Side-chain replacements in a nanobody against primosomal replication protein N

The site on primosomal replication protein N from Burkholderiaceae posed a mixed chemical problem. Its strands and loops placed nonpolar side chains beside acidic and basic ones, so a nanobody had to cover a greasy surface while accommodating polar groups that are costly to strip of water.

Target sequence: MSNRLQLVASVIERDPVRYTPAGVPIVNCVLRHESEVVEAGVSRRVELTIPALAAGDISSKVAACGLGVHAHFDGFLARRHRNAKTLVFHITALQDIEKD

Starting nanobody (VHH) sequence: QVQLVETGGGLVQPGGSLRLSCTASGYVIEFYAMNWVRQAPGKGLEWLSGIDSDGGNTYYVDSVKGRFTISRDNAKNTLYLQMNSLQPDDTAVYFCARNFILSDSPGDIVYWGQGTQVTVSS

Modelled complex:
Amino acid sequence: MSNRLQLVASVIERDPVRYTPAGVPIVNCVLRHESEVVEAGVSRRVELTIPALAAGDISSKVAACGLGVHAHFDGFLARRHRNAKTLVFHITALQDIEKD
Amino acid sequence: QVQLVETGGGLVQPGGSLRLSCTASGYVIEFYAMNWVRQAPGKGLEWLSGIDSDGGNTYYVDSVKGRFTISRDNAKNTLYLQMNSLQPDDTAVYFCARNFILSDSPGDIVYWGQGTQVTVSS
């Protein structure tokens, strides 16, 4: 079963890196997305904000993002924890977007 | 930068009440668990109370249970602390504090406000 998400977004908030007891770096952040999409033949504006995290090697790339700078994010969705209503974007890759 | 701004402190007589407010600058608090902490003169920081991001759970240190009430209004982007039955031992600088993103563990704080002075004296 596939659980893969691609999103063009900016990091609007980012916490300092923390480490698991095993030494794995984790960066928590908040992503902002805005677009226009066609749904059922109708154009609509999409605006969303989603909490995200990056664990392991990818965390350094997320920590280095300029705030408000757009990038392509790849990852998957999961609940914050078993009983949470909140979904979290687990970032597994990102690529810079060239200007324009 | 993220800033937390506390207001509502002041001078109050023993037995009195104050309501502290905290607003966030530049972001929306609905994603975060929030806390109140205080620092009395010459003392370390004392965690007092916490509240989950959706307000579903509230937490208090025993010394303030029944006297202090934490609440939040996500629509107004504001955290509150209602303090009743204040005593001289409650004299301190009170800080609003935000947890790490995605942490509901009470007191797992990453950012603090500048604080507001509360003085309980006759």

All structures were predicted, and every outcome reflects a computed interface score rather than a measurement. Residues are numbered sequentially along each chain, not by an antibody scheme, and belong to the binder unless assigned to the target.

In the starting model, CDR3 supplied most of the interface, with Ile101 and Leu102 against the target's strands and Arg98, Asp104 and Asp108 in salt bridges. CDR1 added aromatic contacts. Each step was made on the running best and compared with it.

Step 1. Replacing Ile101 in CDR3, Ile101 to Tyr, made predicted binding weaker. Isoleucine had lain against target Glu13, Asp15, Asn28, Cys29 and Val30, with backbone hydrogen bonds to target Asp15 and Asn28. The variant could not be placed reliably, so a poor fit of the larger ring was only an inference. Isoleucine was retained.

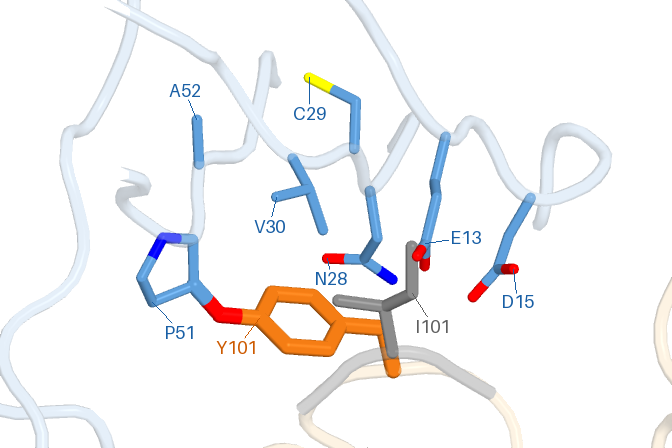
Ile101 to Tyr, with the old side chain in gray, the new one in orange, and target residues including Asp15, Asn28 and Val30 in blue. Dashes in these pictures mark polar contacts in a single prediction; the text counts only contacts that most of the models share.

Step 2. With Asp54 to Glu in CDR2, the modelled interface improved. Aspartate had made no lasting contact, whereas glutamate rested against target Lys85 and hydrogen-bonded to its backbone. The extra methylene probably brought the carboxylate within reach of this loop. Glu54 was carried forward.

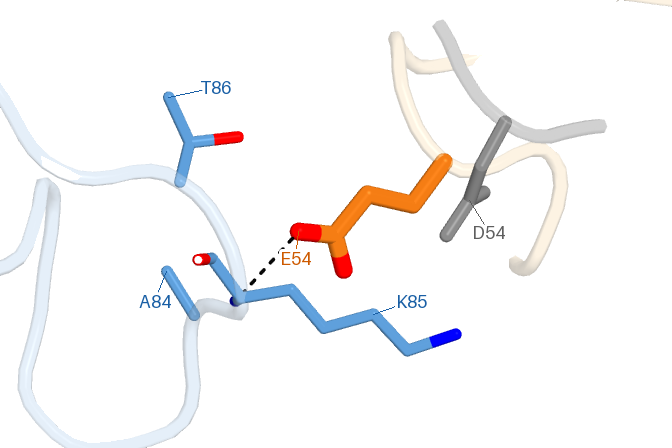
Asp54 to Glu, with target Ala84, Lys85 and Thr86.

Step 3. Val110 to Ala in CDR3 ranked higher and was kept. Valine's contact with target Pro16 disappeared, but Phe31 gained a backbone hydrogen bond to target Arg80, Glu54 met target Ala84, and Leu102 met target Asn28. A smaller side chain here may have let the other parts of the binder settle more closely.

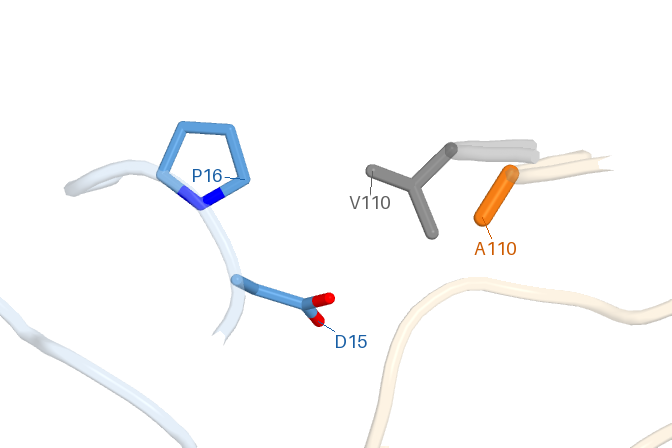
Val110 to Ala, with target Asp15 and Pro16.

Step 4. Phe100 to Tyr and Asp104 to Leu, made together in CDR3, scored below the running best and were dropped. Tyrosine touched target Asp15 and Arg18 as phenylalanine had. Leucine lay against target Arg80 and His81 but could not reproduce aspartate's salt bridge to that arginine. The lost charge pair was a plausible cause, although the replacements were not separated.

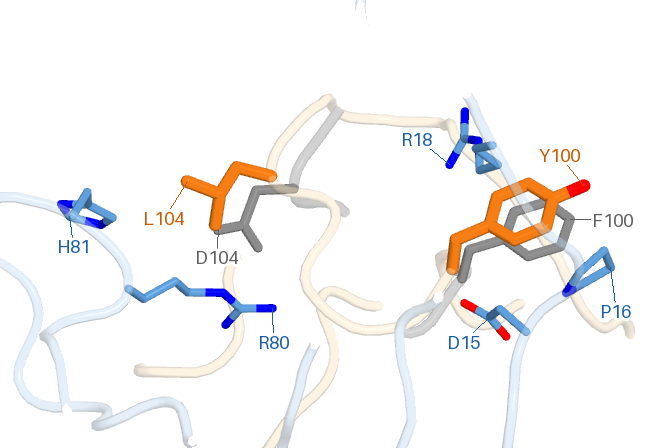
Phe100 to Tyr and Asp104 to Leu, with target Asp15, Arg18, Arg80 and His81.

Step 5. After Leu102 to Thr in CDR3, predicted binding was much weaker. Leucine had sat among target Asn28, Pro51, Leu53, Arg80 and Val88, with a backbone hydrogen bond to the arginine. No dependable arrangement emerged for the variant. A short, polar side chain presumably covered this largely nonpolar patch poorly, and leucine stayed.

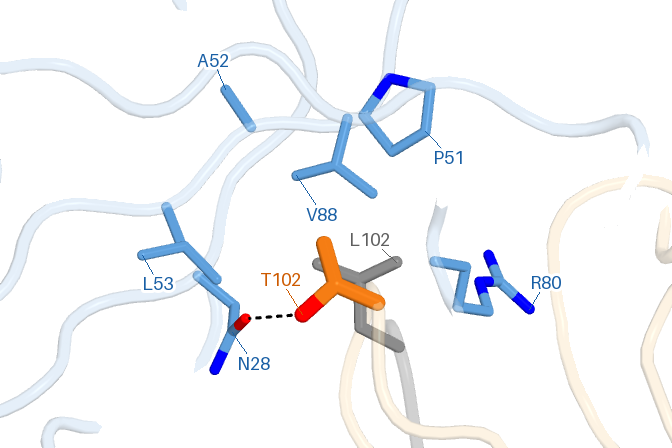
Leu102 to Thr, with target Pro51, Leu53, Arg80 and Val88.

Step 6. Ile101 to Phe ranked far lower and was discarded. Isoleucine had fitted against target residues 13 to 15 and 28 to 30, while the phenylalanine complex was too uncertain to interpret. Taken with step 1, this suggested that the difficulty lay in aromatic bulk rather than in tyrosine's hydroxyl.

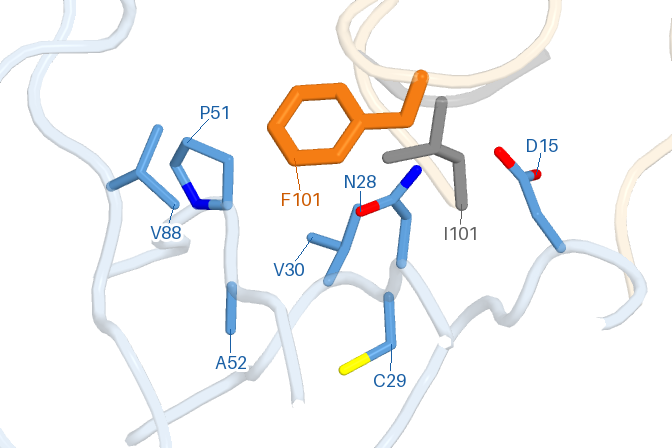
Ile101 to Phe, with target Asp15, Asn28, Cys29, Val30 and Pro51.

Step 7. Ile29 to Phe in CDR1 was superior by the score and joined the running best. Neither side chain touched the target consistently. Nearby, Val28 gained a backbone hydrogen bond to target Glu13 and Phe31 reached target Val30 and Ile50, while Arg98 lost its salt bridge to target Glu13. The benefit appeared indirect, perhaps arising from a change in the shape of CDR1.

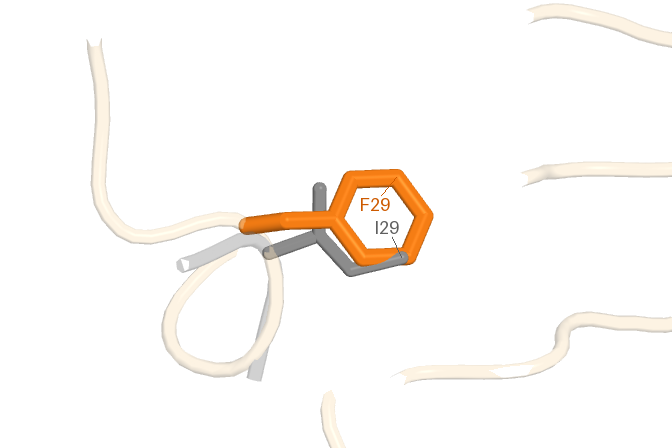
Ile29 to Phe, with no target residue near enough to be drawn.

Step 8. When Val28 to Leu in CDR1 was combined with Glu54 to Lys in CDR2, the modelled interface deteriorated sharply. Val28 had made a backbone hydrogen bond to target Glu13, and Glu54 had hydrogen-bonded to target Lys85 and Thr86. The variant's position was unresolved. Lysine cannot accept hydrogen bonds as a carboxylate does and might be repelled by target Lys85, but Leu28 could also have contributed. Neither was kept.

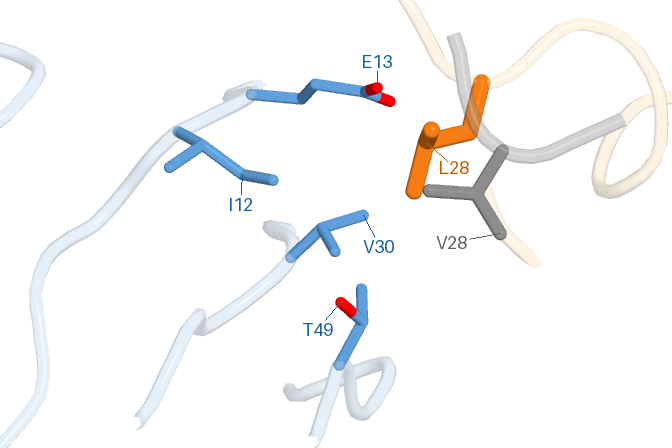
Val28 to Leu, with target Ile12, Glu13, Val30 and Thr49.

Step 9. Asp104 to Gly was inferior by the score. The salt bridge to target Arg80 gave way to a glancing contact. Leu102 and Ser103 gained backbone hydrogen bonds to that arginine while Phe31 lost its own, an exchange that apparently did not make up for the missing charge or added flexibility. Aspartate remained.

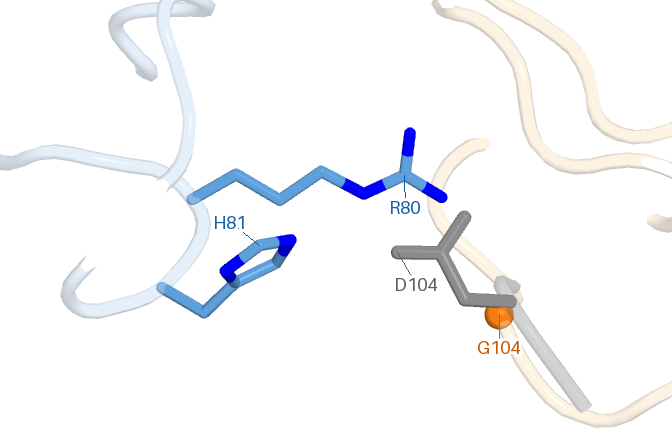
Asp104 to Gly, with target Arg80 and His81.

Step 10. Ser53 to Asp in CDR2, together with Ile101 to Leu, made predicted binding stronger. Serine had hydrogen-bonded to target Arg80; aspartate lay against it, formed a salt bridge and also hydrogen-bonded to target Thr86. Leucine preserved the backbone hydrogen bonds and the packing against target Asn28, Cys29 and Val30, but no longer packed against target residues 13 to 15. The new charge pair was a reasonable explanation, though neither replacement could be credited alone. Both were carried forward.

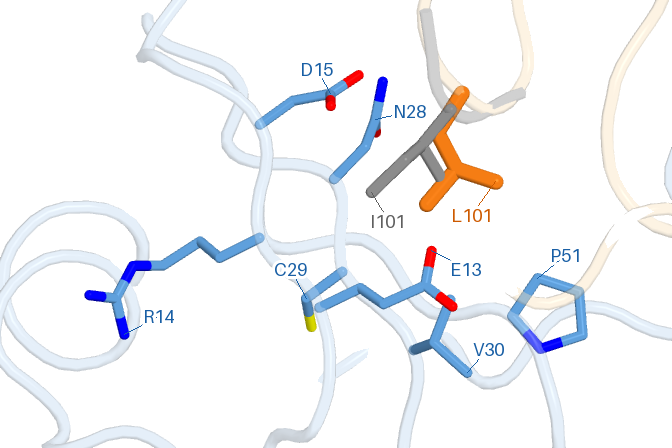
Ile101 to Leu, with target Glu13, Asp15, Asn28, Cys29 and Val30.

Step 11. Phe100 to Gln scored far below the running best. The ring had rested against target Arg18, whereas glutamine only grazed target Asp15 and Arg18, and Phe31 lost its backbone hydrogen bond to target Arg80. A broad aromatic face probably suited the arginine better than a flexible amide did. Phenylalanine was retained.

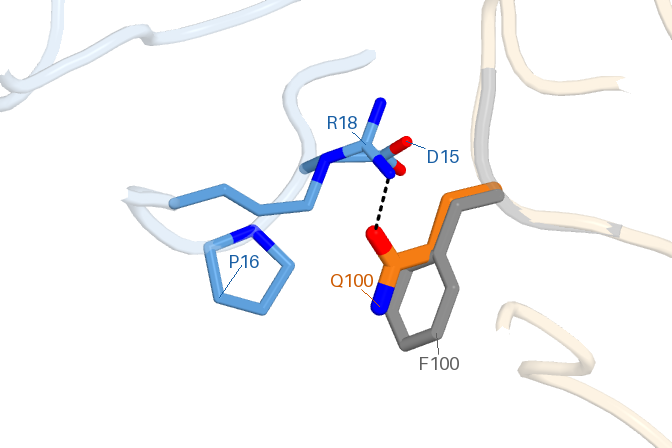
Phe100 to Gln, with target Asp15, Pro16 and Arg18.

Step 12. Asp104 to Glu ranked lower and was not adopted. Glutamate kept the salt bridge to target Arg80, lay along that residue and added a hydrogen bond to target His81. However, Phe31 lost its backbone hydrogen bond to target Arg80, and Glu54 left target Ala84. The longer acid may have made its local gains at the expense of neighbouring contacts.

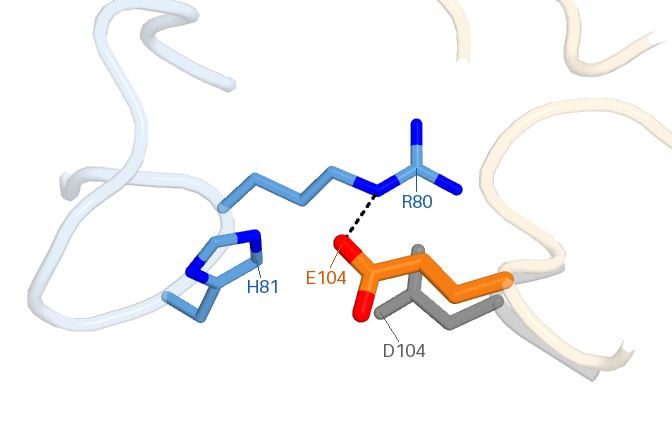
Asp104 to Glu, with target Arg80 and His81.

Step 13. With Leu101 to Val, predicted binding was much weaker. The backbone hydrogen bonds to target Asp15 and Asn28 survived, and Leu102 gained one to target Arg80. Valine, however, packed against target Asp15 and no longer reached target Val30. Its shorter side chain may have left nonpolar surface uncovered, although this modest change hardly explained so large an effect. Leucine stayed.

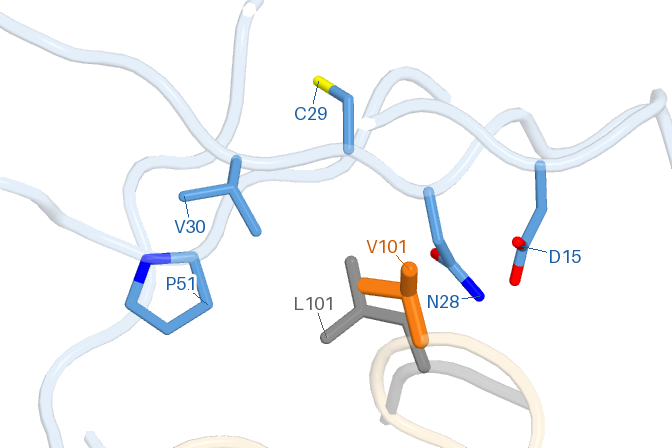
Leu101 to Val, with target Asp15, Asn28, Cys29, Val30 and Pro51.

Step 14. Phe31 to Tyr in CDR1 scored about level with the running best, which was left unchanged. Both rings lay against target Val30, Thr49, Ile50 and Pro51, and tyrosine added hydrogen bonds to the side chain and backbone of that threonine. These may merely have repaid the cost of removing the hydroxyl from water.

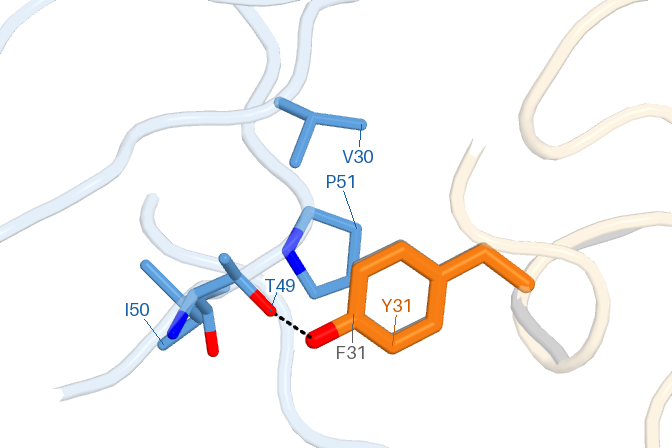
Phe31 to Tyr, with target Val30, Thr49, Ile50 and Pro51.

Step 15. The pairing of Glu54 to Ala with Leu102 to Lys was far inferior by the score and was set aside. It yielded no trustworthy model of the complex. Alanine lacked the carboxylate that had bonded to target Lys85 and Thr86, while lysine put a positive charge where leucine had met target Leu53, Arg80 and Val88. Either or both could have been responsible.

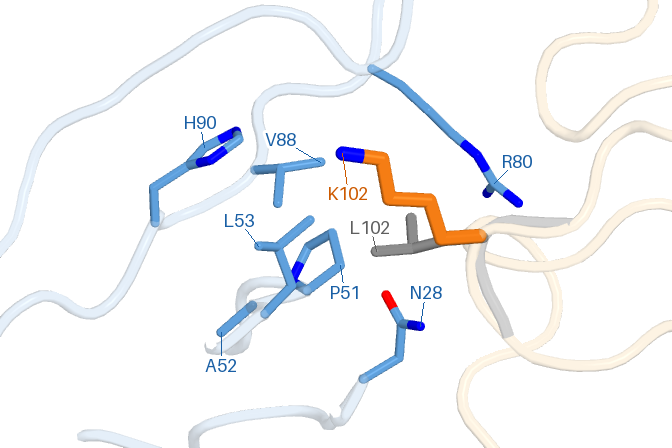
Leu102 to Lys, with target Asn28, Leu53, Arg80 and Val88.

Step 16. On combining Val28 to Ser with Phe100 to Pro, the modelled interface deteriorated. Serine kept the backbone hydrogen bond to target Glu13 and added a side-chain bond to it. Proline gave up the contact with target Arg18 and only brushed target Asp15. The Asp108 salt bridge to target Arg18 and the Phe31 backbone bond to target Arg80 also vanished. Disruption around these arginines may have outweighed any gain from serine, but the effects were not isolated. Neither replacement was kept.

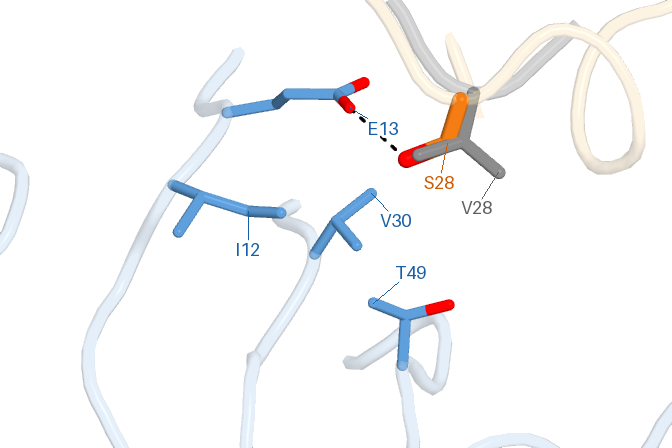
Val28 to Ser, with target Ile12, Glu13, Val30 and Thr49.

Step 17. Asp108 to Gln in CDR3 ranked far lower. Aspartate had formed a salt bridge with target Arg18, whereas the neutral amide found no stable partner on the target, and Phe31 again lost its backbone bond to target Arg80. This suggested that negative charge mattered here, and aspartate was retained.

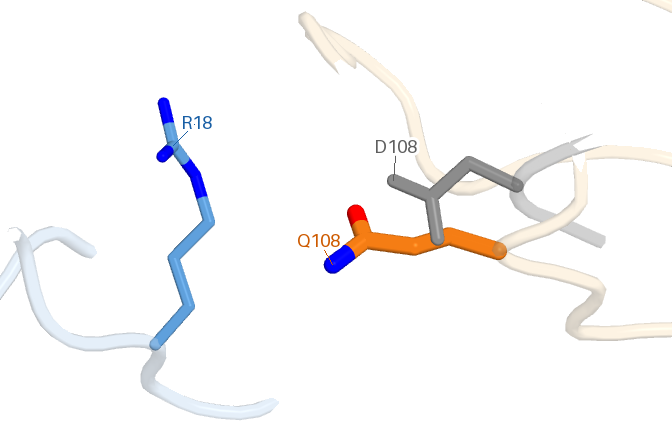
Asp108 to Gln, with target Arg18.

Step 18. Asp53 to Glu scored below the running best and was dropped. The salt bridge to target Arg80 persisted, but the packing against it and the hydrogen bond to target Thr86 did not. Glu54 lost its contact with target Ala84 and its bond to the backbone of target Lys85. Backbone bonding to target Arg80 passed from Phe31 to Leu102, and Tyr32 gained packing against target Glu13. The added length probably shifted CDR2 against the target loop.

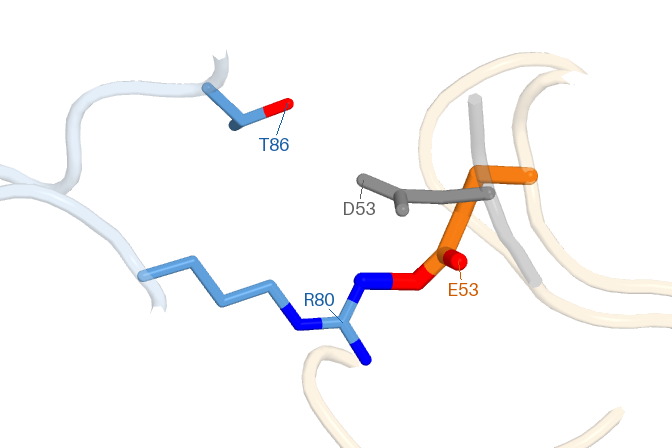
Asp53 to Glu, with target Arg80 and Thr86.

The overall best was the design from step 10, which carried Ile29 to Phe, Ser53 to Asp, Asp54 to Glu, Ile101 to Leu and Val110 to Ala. It ranked far higher than the start, and its interface was predicted with confidence.

Final sequence: QVQLVETGGGLVQPGGSLRLSCTASGYVFEFYAMNWVRQAPGKGLEWLSGIDDEGGNTYYVDSVKGRFTISRDNAKNTLYLQMNSLQPDDTAVYFCARNFLLSDSPGDIAYWGQGTQVTVSS

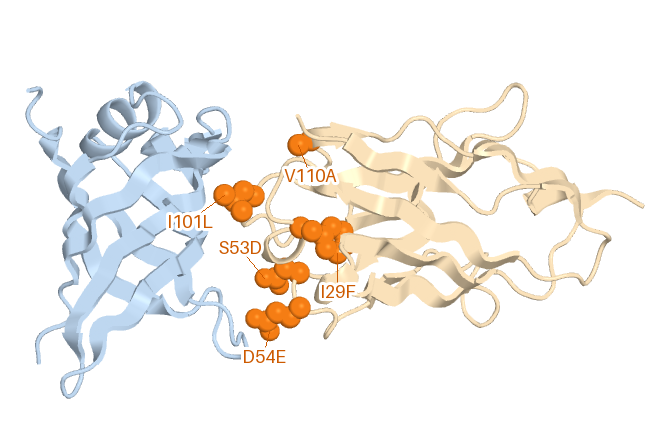
The whole final complex, with the target in pale blue, the binder in pale orange and the side chains that differ from the start as orange spheres.

For this target, the predictions favored a nonpolar centre flanked by acids of particular lengths. At the centre, they favored medium-sized aliphatic side chains, with Leu101 against target Asn28, Cys29 and Val30, and Leu102 against target Leu53 and Val88. Aromatic rings suited position 31, where Phe and Tyr fared alike over target Thr49 to Pro51, and position 100, where Phe met target Arg18. Around these, the favored acids were Asp53 and Asp104 for target Arg80, Asp108 for target Arg18, and the longer Glu54 for target Lys85 and Thr86. Phe29 and Ala110 appeared to help without direct contact.

The predictions disfavored aromatic rings or valine at 101, threonine at 102, glutamine at 100, loss of the acid at 104 or 108, and lengthening of the acid at 53 or 104. Lysine at 54 or 102 was also suspect, though each was tried only alongside another replacement. An added hydrogen bond was not enough by itself to raise a design's rank, particularly when established contacts were lost elsewhere.